Scientist: The target is the YgiT-type zinc finger domain-containing protein from Roseivivax lentus.

Target sequence: MTEYREGDRSRAICSVCGHIVSTTFALRDVPFDAGIGVVPNVLAAVCDNCGGVVAIPAQSTNAIARAHEALRG

Starting minibinder: SESKIHEIFYDIFQKLGGKITEKKLKKEYKKAAKILKDDPKLLKQFKKYYEIIIKDKNYDNLQFNHSPYPLKPN

Computed backbone of the complex, before any changes:
């Protein structure tokens, strides 16, 4: 499993831009689609073109699961 | 949904490993598309992603979304 750090670079599909983009890993507050709250300070891949979060790396999965459990039980 | 498509492509890329070629990727794409044929919305989005990947022709270091829950992307 690859461990990413803030500032690391990768590539991802950005659905907003409609193509593969370069990404920079950054800490972002990422809201749940269900509107139940936000996962604070999550390391995520950010599109260099539009600035949106385009991917969550596998290493962030546990933090997201813990935040979800805390918000919904 | 979009997270399902990321899961499928992640599994394909993991299966193929470091020797990803267009031929191997197309073979796996066709297998997955057959499984999705009963969900035409998901299949359409799956094909869109496939075409983006093939057009780029560079399969290295491609990050897929690993969120266990739907997140609101920006």

All structures and binding effects here are computed predictions, not measurements.

What does E2D+L62Y do to the binder?

Colleague: It is predicted to be harmful, so the starting sequence remains the working design. E2, in the first helix, only grazes target S15, while the loop residue L62 rests against target R11, A12 and I20. Tyrosine may be too bulky there, but the mutant cannot be placed reliably on the target, so its contacts offer no explanation.

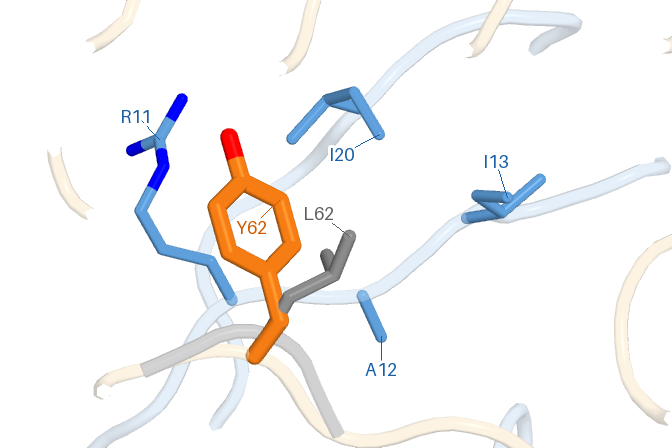
L62Y near target R11, A12, I13 and I20, with the old side chain gray, the new one orange and target residues blue. Only one of the repeated predictions is pictured each time, with dashes for its possible hydrogen bonds; a bond that most other predictions lack is treated as absent in the text.

Scientist: What about Q63H+P73L, both in the long C-terminal loop?

Colleague: That pair is predicted to be harmless, with no real gain, and is not kept. H63 preserves glutamine's backbone hydrogen bond to target R11 and its packing against F25, A55 and P57, but loses the hydrogen bond to Y4. L73 brushes a hydrophobic target patch that proline does not engage.

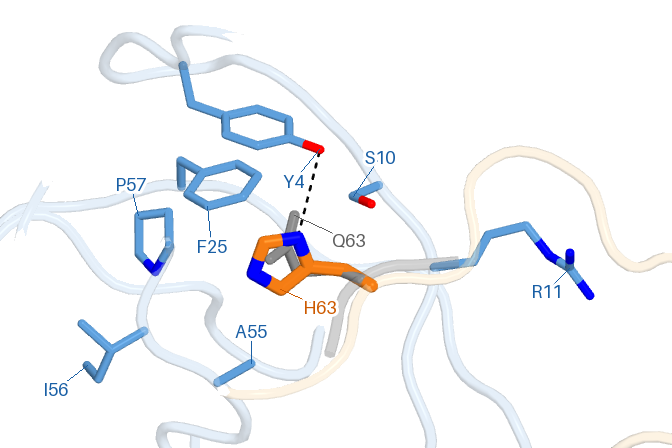
Q63H with target Y4, R11, F25, A55 and P57.

Scientist: And E2P+D56E?

Colleague: It scores level with the working design, which stays. P2 gives up the faint touch on target S15. In the third helix, E56 still lies against target I20 but lacks aspartate's salt bridge to R11. That bridge may be dispensable, or new contacts elsewhere may compensate.

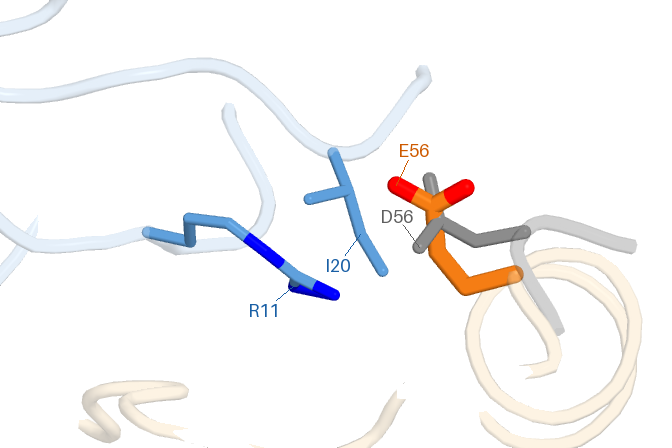
D56E beside target R11 and I20.

Scientist: How does Y49W+P73L fare?

Colleague: It scores above the start and becomes the working design. W49, in the third helix, meets target I13 as tyrosine does, with a broader ring. L73 now settles against target V53 and V54, a natural match for leucine. Both could bury more nonpolar surface, but since P73L also appears in a neutral pair, it cannot simply take the credit.

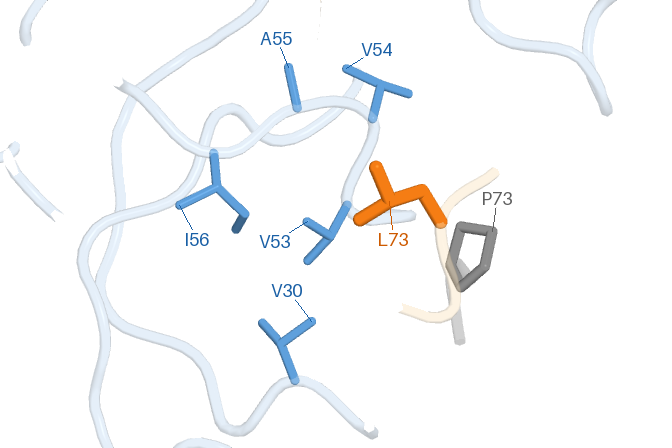
P73L with target V30, V53, V54, A55 and I56.

Scientist: What happens with F64S+L73D?

Colleague: It is predicted to be very harmful and is dropped. No dependable binding arrangement emerges. F64 only skims target A55, but L73 sits against the target's two valines, where a carboxylate would plausibly be costly. Losing the phenyl ring could also unsettle the binder's loop.

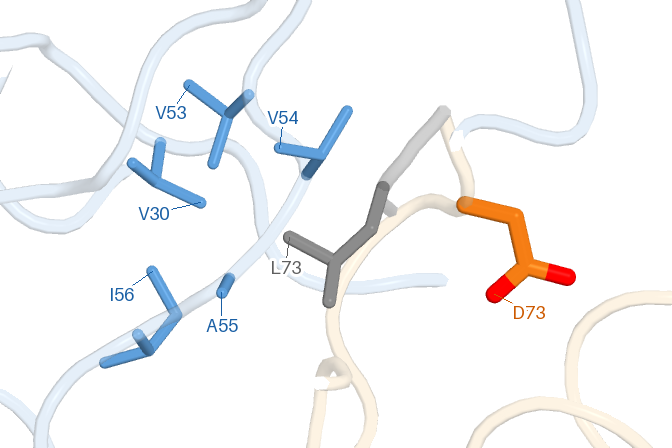
L73D near target V30, V53, V54, A55 and I56.

Scientist: What does H6Q+L71M give?

Colleague: This mutant is predicted to be helpful, and both substitutions carry forward. In the first helix, Q6 replaces histidine's glancing contact with a hydrogen bond to the backbone of target V54. M71 keeps leucine's contacts with target V30 and F32, though not those with I56 and I64. The new bond may help, as may methionine's flexible, unbranched chain.

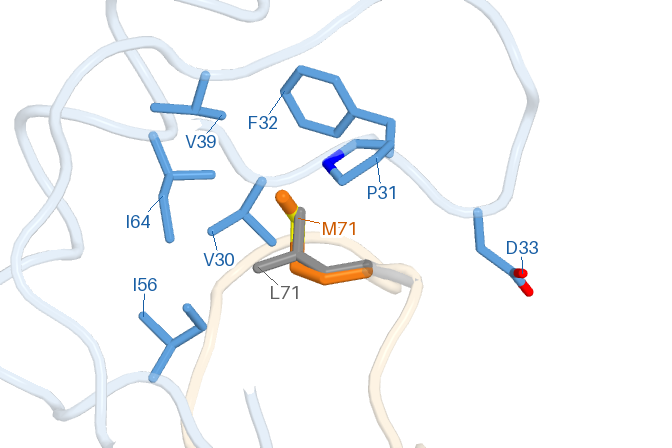
L71M among target V30, F32, I56 and I64.

Scientist: And D11N+M71L?

Colleague: It scores below the working design and is set aside. Binder position 11, in the first helix, has no persistent target contact in either form. L71 regains target I56 and I64, while binder S67 loses I56. Touching more residues apparently need not mean a better fit, although D11N could be acting indirectly.

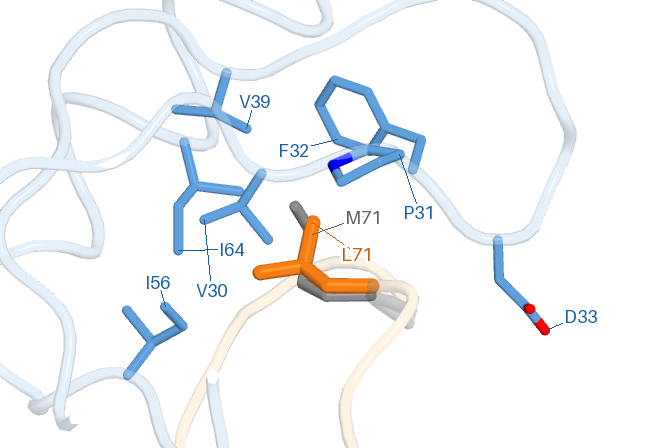
M71L with target V30, F32, I56 and I64.

Scientist: How about Q63G+K72R?

Colleague: That falls far below the working design, so neither is kept. G63 retains the backbone bond to target R11 but has no side chain to reach Y4, and glycine may loosen the loop. R72 keeps lysine's backbone bond and packing with target P31, yet loses F32 and D33 despite having the same charge. Either change could be responsible.

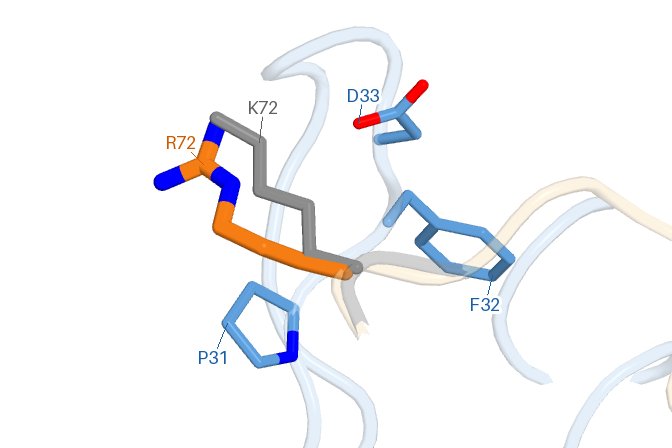
K72R beside target P31, F32 and D33.

Scientist: What about L73K+N74L, at the very end of the chain?

Colleague: It is predicted to be harmless but no better, and the working design stands. K73 lets go of target V53 and I56. L74 takes over that patch, touching V53, V54 and I56, in place of asparagine's contacts with V16 and G52 and its backbone bond to V53. The patch seems to accept a leucine from either position.

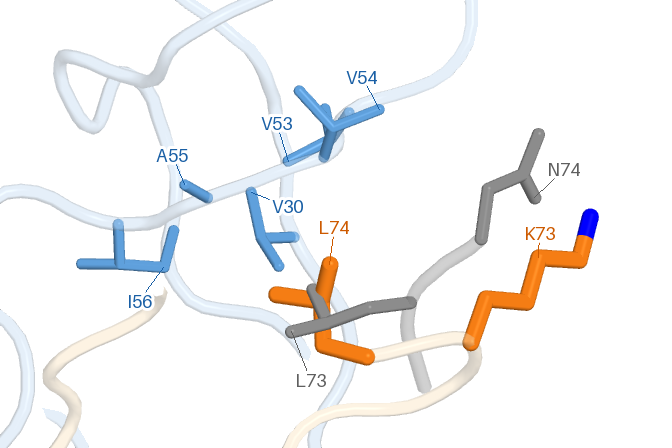
L73K and N74L near target V53, V54 and I56, with the old binder laid onto the new pose.

Scientist: What comes of N61K+Q63H?

Colleague: The pair is predicted to be helpful and joins the working design. In the loop, N61 hydrogen-bonds to target R9, S10 and R11, whereas K61 only grazes R11. H63 keeps the backbone bond to R11 and trades the bond to target Y4 for packing against F25, A55 and P57. The ring may suit that nonpolar surface, but Q63H is also part of an earlier neutral pair, and the contacts do not show what lysine adds.

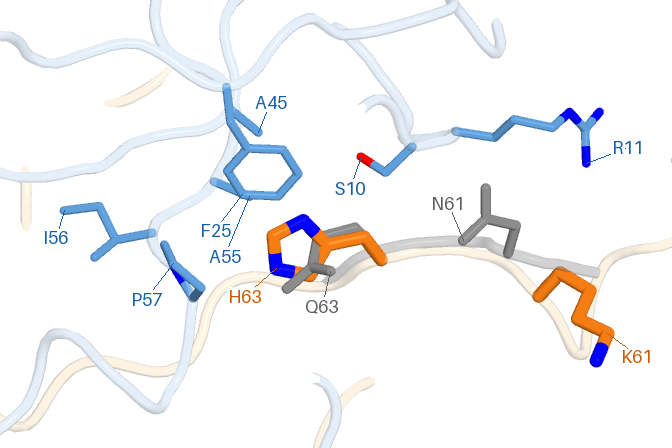
N61K and Q63H with target S10, R11, F25, A55 and P57.

Scientist: And I52N+L73F?

Colleague: It scores far below the working design and is discarded. I52, in the third helix, presses against target I13 and I20, while polar N52 only skims G18 and I20. F73 spreads from target V54 alone to V30, V53, A55 and I56 as well, but binder M71 loses I56. Asparagine may suit the isoleucines poorly, or the ring may crowd its neighbors.

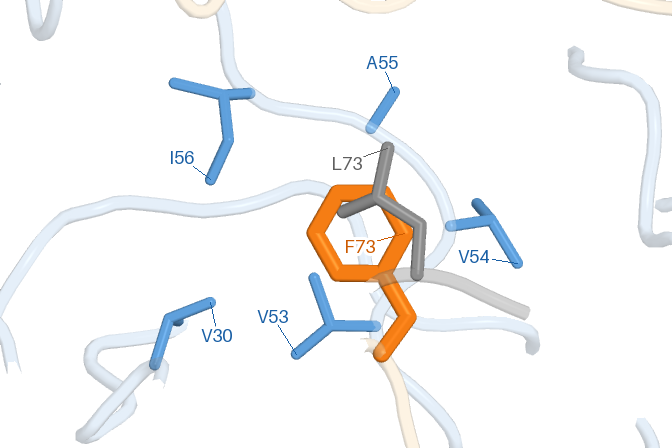
L73F against target V30, V53, V54, A55 and I56.

Scientist: What does I53Y+L73E do?

Colleague: It is predicted to be severely harmful, and the working design is unchanged. The mutant finds no trustworthy position on the target. Binder I53, in the third helix, touches target I13, where tyrosine might not fit. Glutamate also replaces the leucine next to target V54, echoing the aspartate mutant.

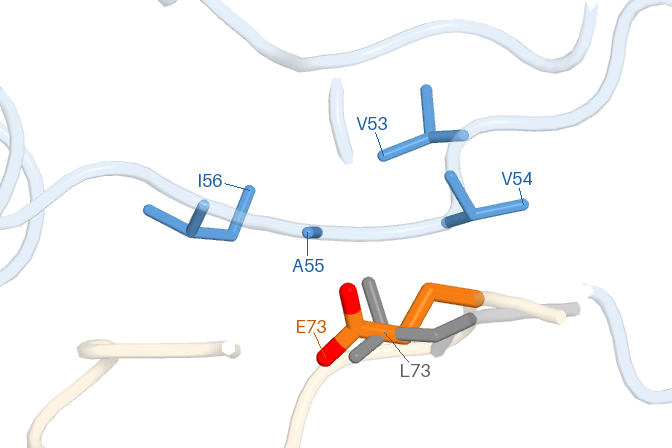
L73E near target V53, V54, A55 and I56.

Scientist: How does Y10V+I52L compare?

Colleague: It lands far below the working design and is not adopted. V10, in the first helix, loses tyrosine's light touch on target A58. L52 is as hydrophobic as isoleucine, yet leaves target I13 and only brushes G18 and I20. Binder Q6 also loses its bond to target V54. Shape may matter at position 52, though removing the large tyrosine could shift the helices too.

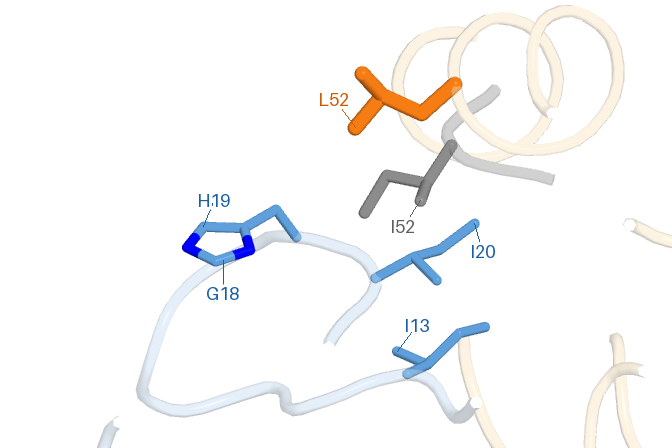
I52L with target I13, G18, H19 and I20.

Scientist: And F64H+M71V?

Colleague: This one is predicted to be very harmful, so it is dropped. H64 skims target A55 and I56 just as phenylalanine does. The shorter V71 holds target V30 and F32 but no longer reaches I56. Valine may underfill the site, though both mutants that replace F64 do badly, hinting at a role its sparse contacts do not reveal.

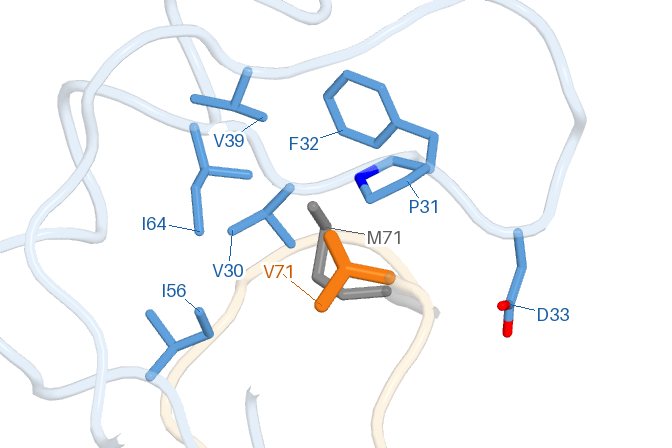
M71V among target V30, F32 and I56.

Scientist: What about P68Q+L73E?

Colleague: It scores far below the working design, which is retained. P68 nestles against T61 and I64 on a target helix, and Q68 loses both, along with proline's rigidity. E73 only hovers by target V53, V54 and A55, and binder H66 loses its backbone bond to target I56. Every mutant with an acid at 73 fares very poorly, although each carries a second substitution.

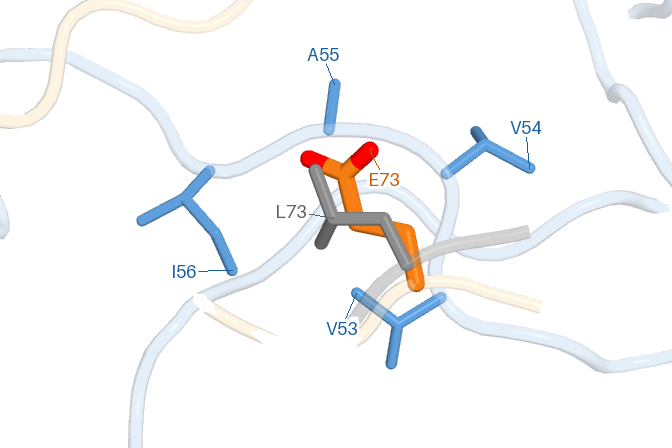
L73E beside target V53, V54, A55 and I56.

Scientist: What is the result for E2D+I52V?

Colleague: It is predicted to be helpful and becomes the working design. D2 keeps the hydrogen bond and packing that glutamate now has with target S15. V52 stays on target I20 and gives up I13, while binder W49 gains target G18 and H19. Valine shares isoleucine's beta-branching, unlike leucine and asparagine, which may preserve the fit. E2D's presence here also casts suspicion on L62Y in the first mutant, though the background differs.

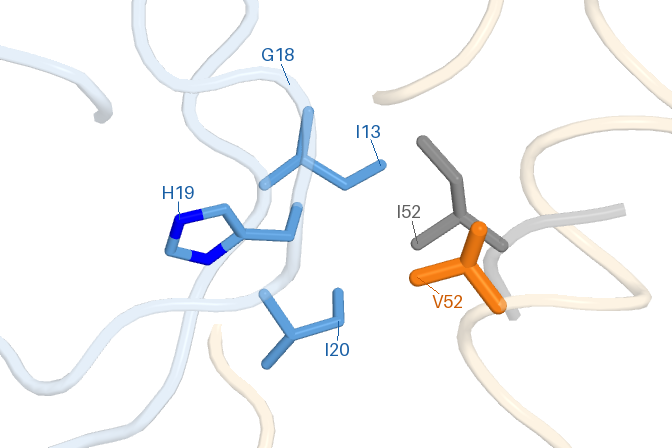
I52V with target I13, G18, H19 and I20.

Scientist: And P70I+M71L?

Colleague: It is predicted to be strongly harmful and is left behind. I70 keeps proline's backbone bond to target D33 and adds packing there. L71 again adds target I56 and I64 to V30 and F32. Farther away, binder N58 and K61 lose contacts with target R11. Proline may hold the loop in shape, and this is another setback involving leucine at 71.

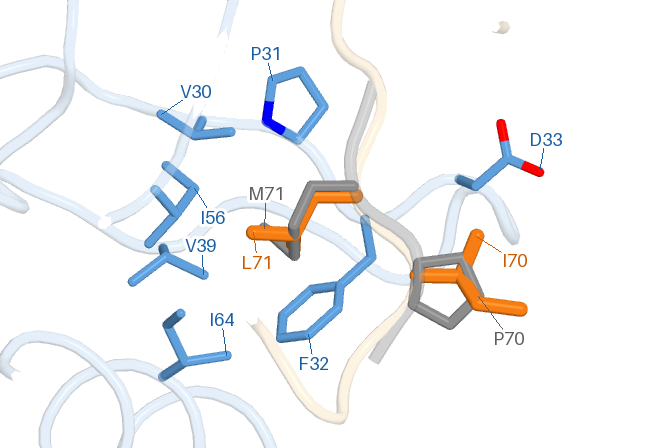
P70I and M71L with target V30, F32, D33, I56 and I64.

Scientist: Which design comes out best overall?

Colleague: The one carrying E2D+H6Q+Y49W+I52V+N61K+Q63H+L71M+P73L. It scores far above the start, and its interface is predicted with confidence.

Final sequence: SDSKIQEIFYDIFQKLGGKITEKKLKKEYKKAAKILKDDPKLLKQFKKWYEVIIKDKNYDKLHFNHSPYPMKLN

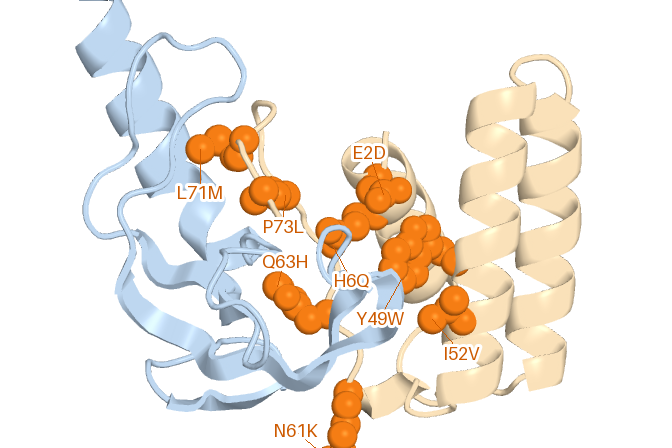
The final complex, with the target pale blue, the binder pale orange and side chains that differ from the start as orange spheres.

Scientist: So what does this target want from a binder?

Colleague: The predictions favor an extended loop that forms backbone hydrogen bonds with the target: binder positions 61 and 63 with R11, 66 with I56, 70 with D33, 72 with P31 and 74 with V53. Along it, they favor histidine at 63 against target F25, A55 and P57, methionine at 71 against V30 and F32, and a leucine near the C-terminus against V53 and V54.

On the third helix, they favor tryptophan at 49 and a beta-branched hydrophobic residue at 52, together covering target I13 and I20. The first helix adds polar contacts, from Q6 to the backbone of target V54 and from an acid at 2 to target S15.

The clearest thing to avoid is an acid at binder position 73. The predictions also lean against glycine at 63, leucine or asparagine at 52, replacing M71, tyrosine at 53 or 62, and losing F64, P68 or P70. Because every substitution comes paired with another, these preferences remain inferences.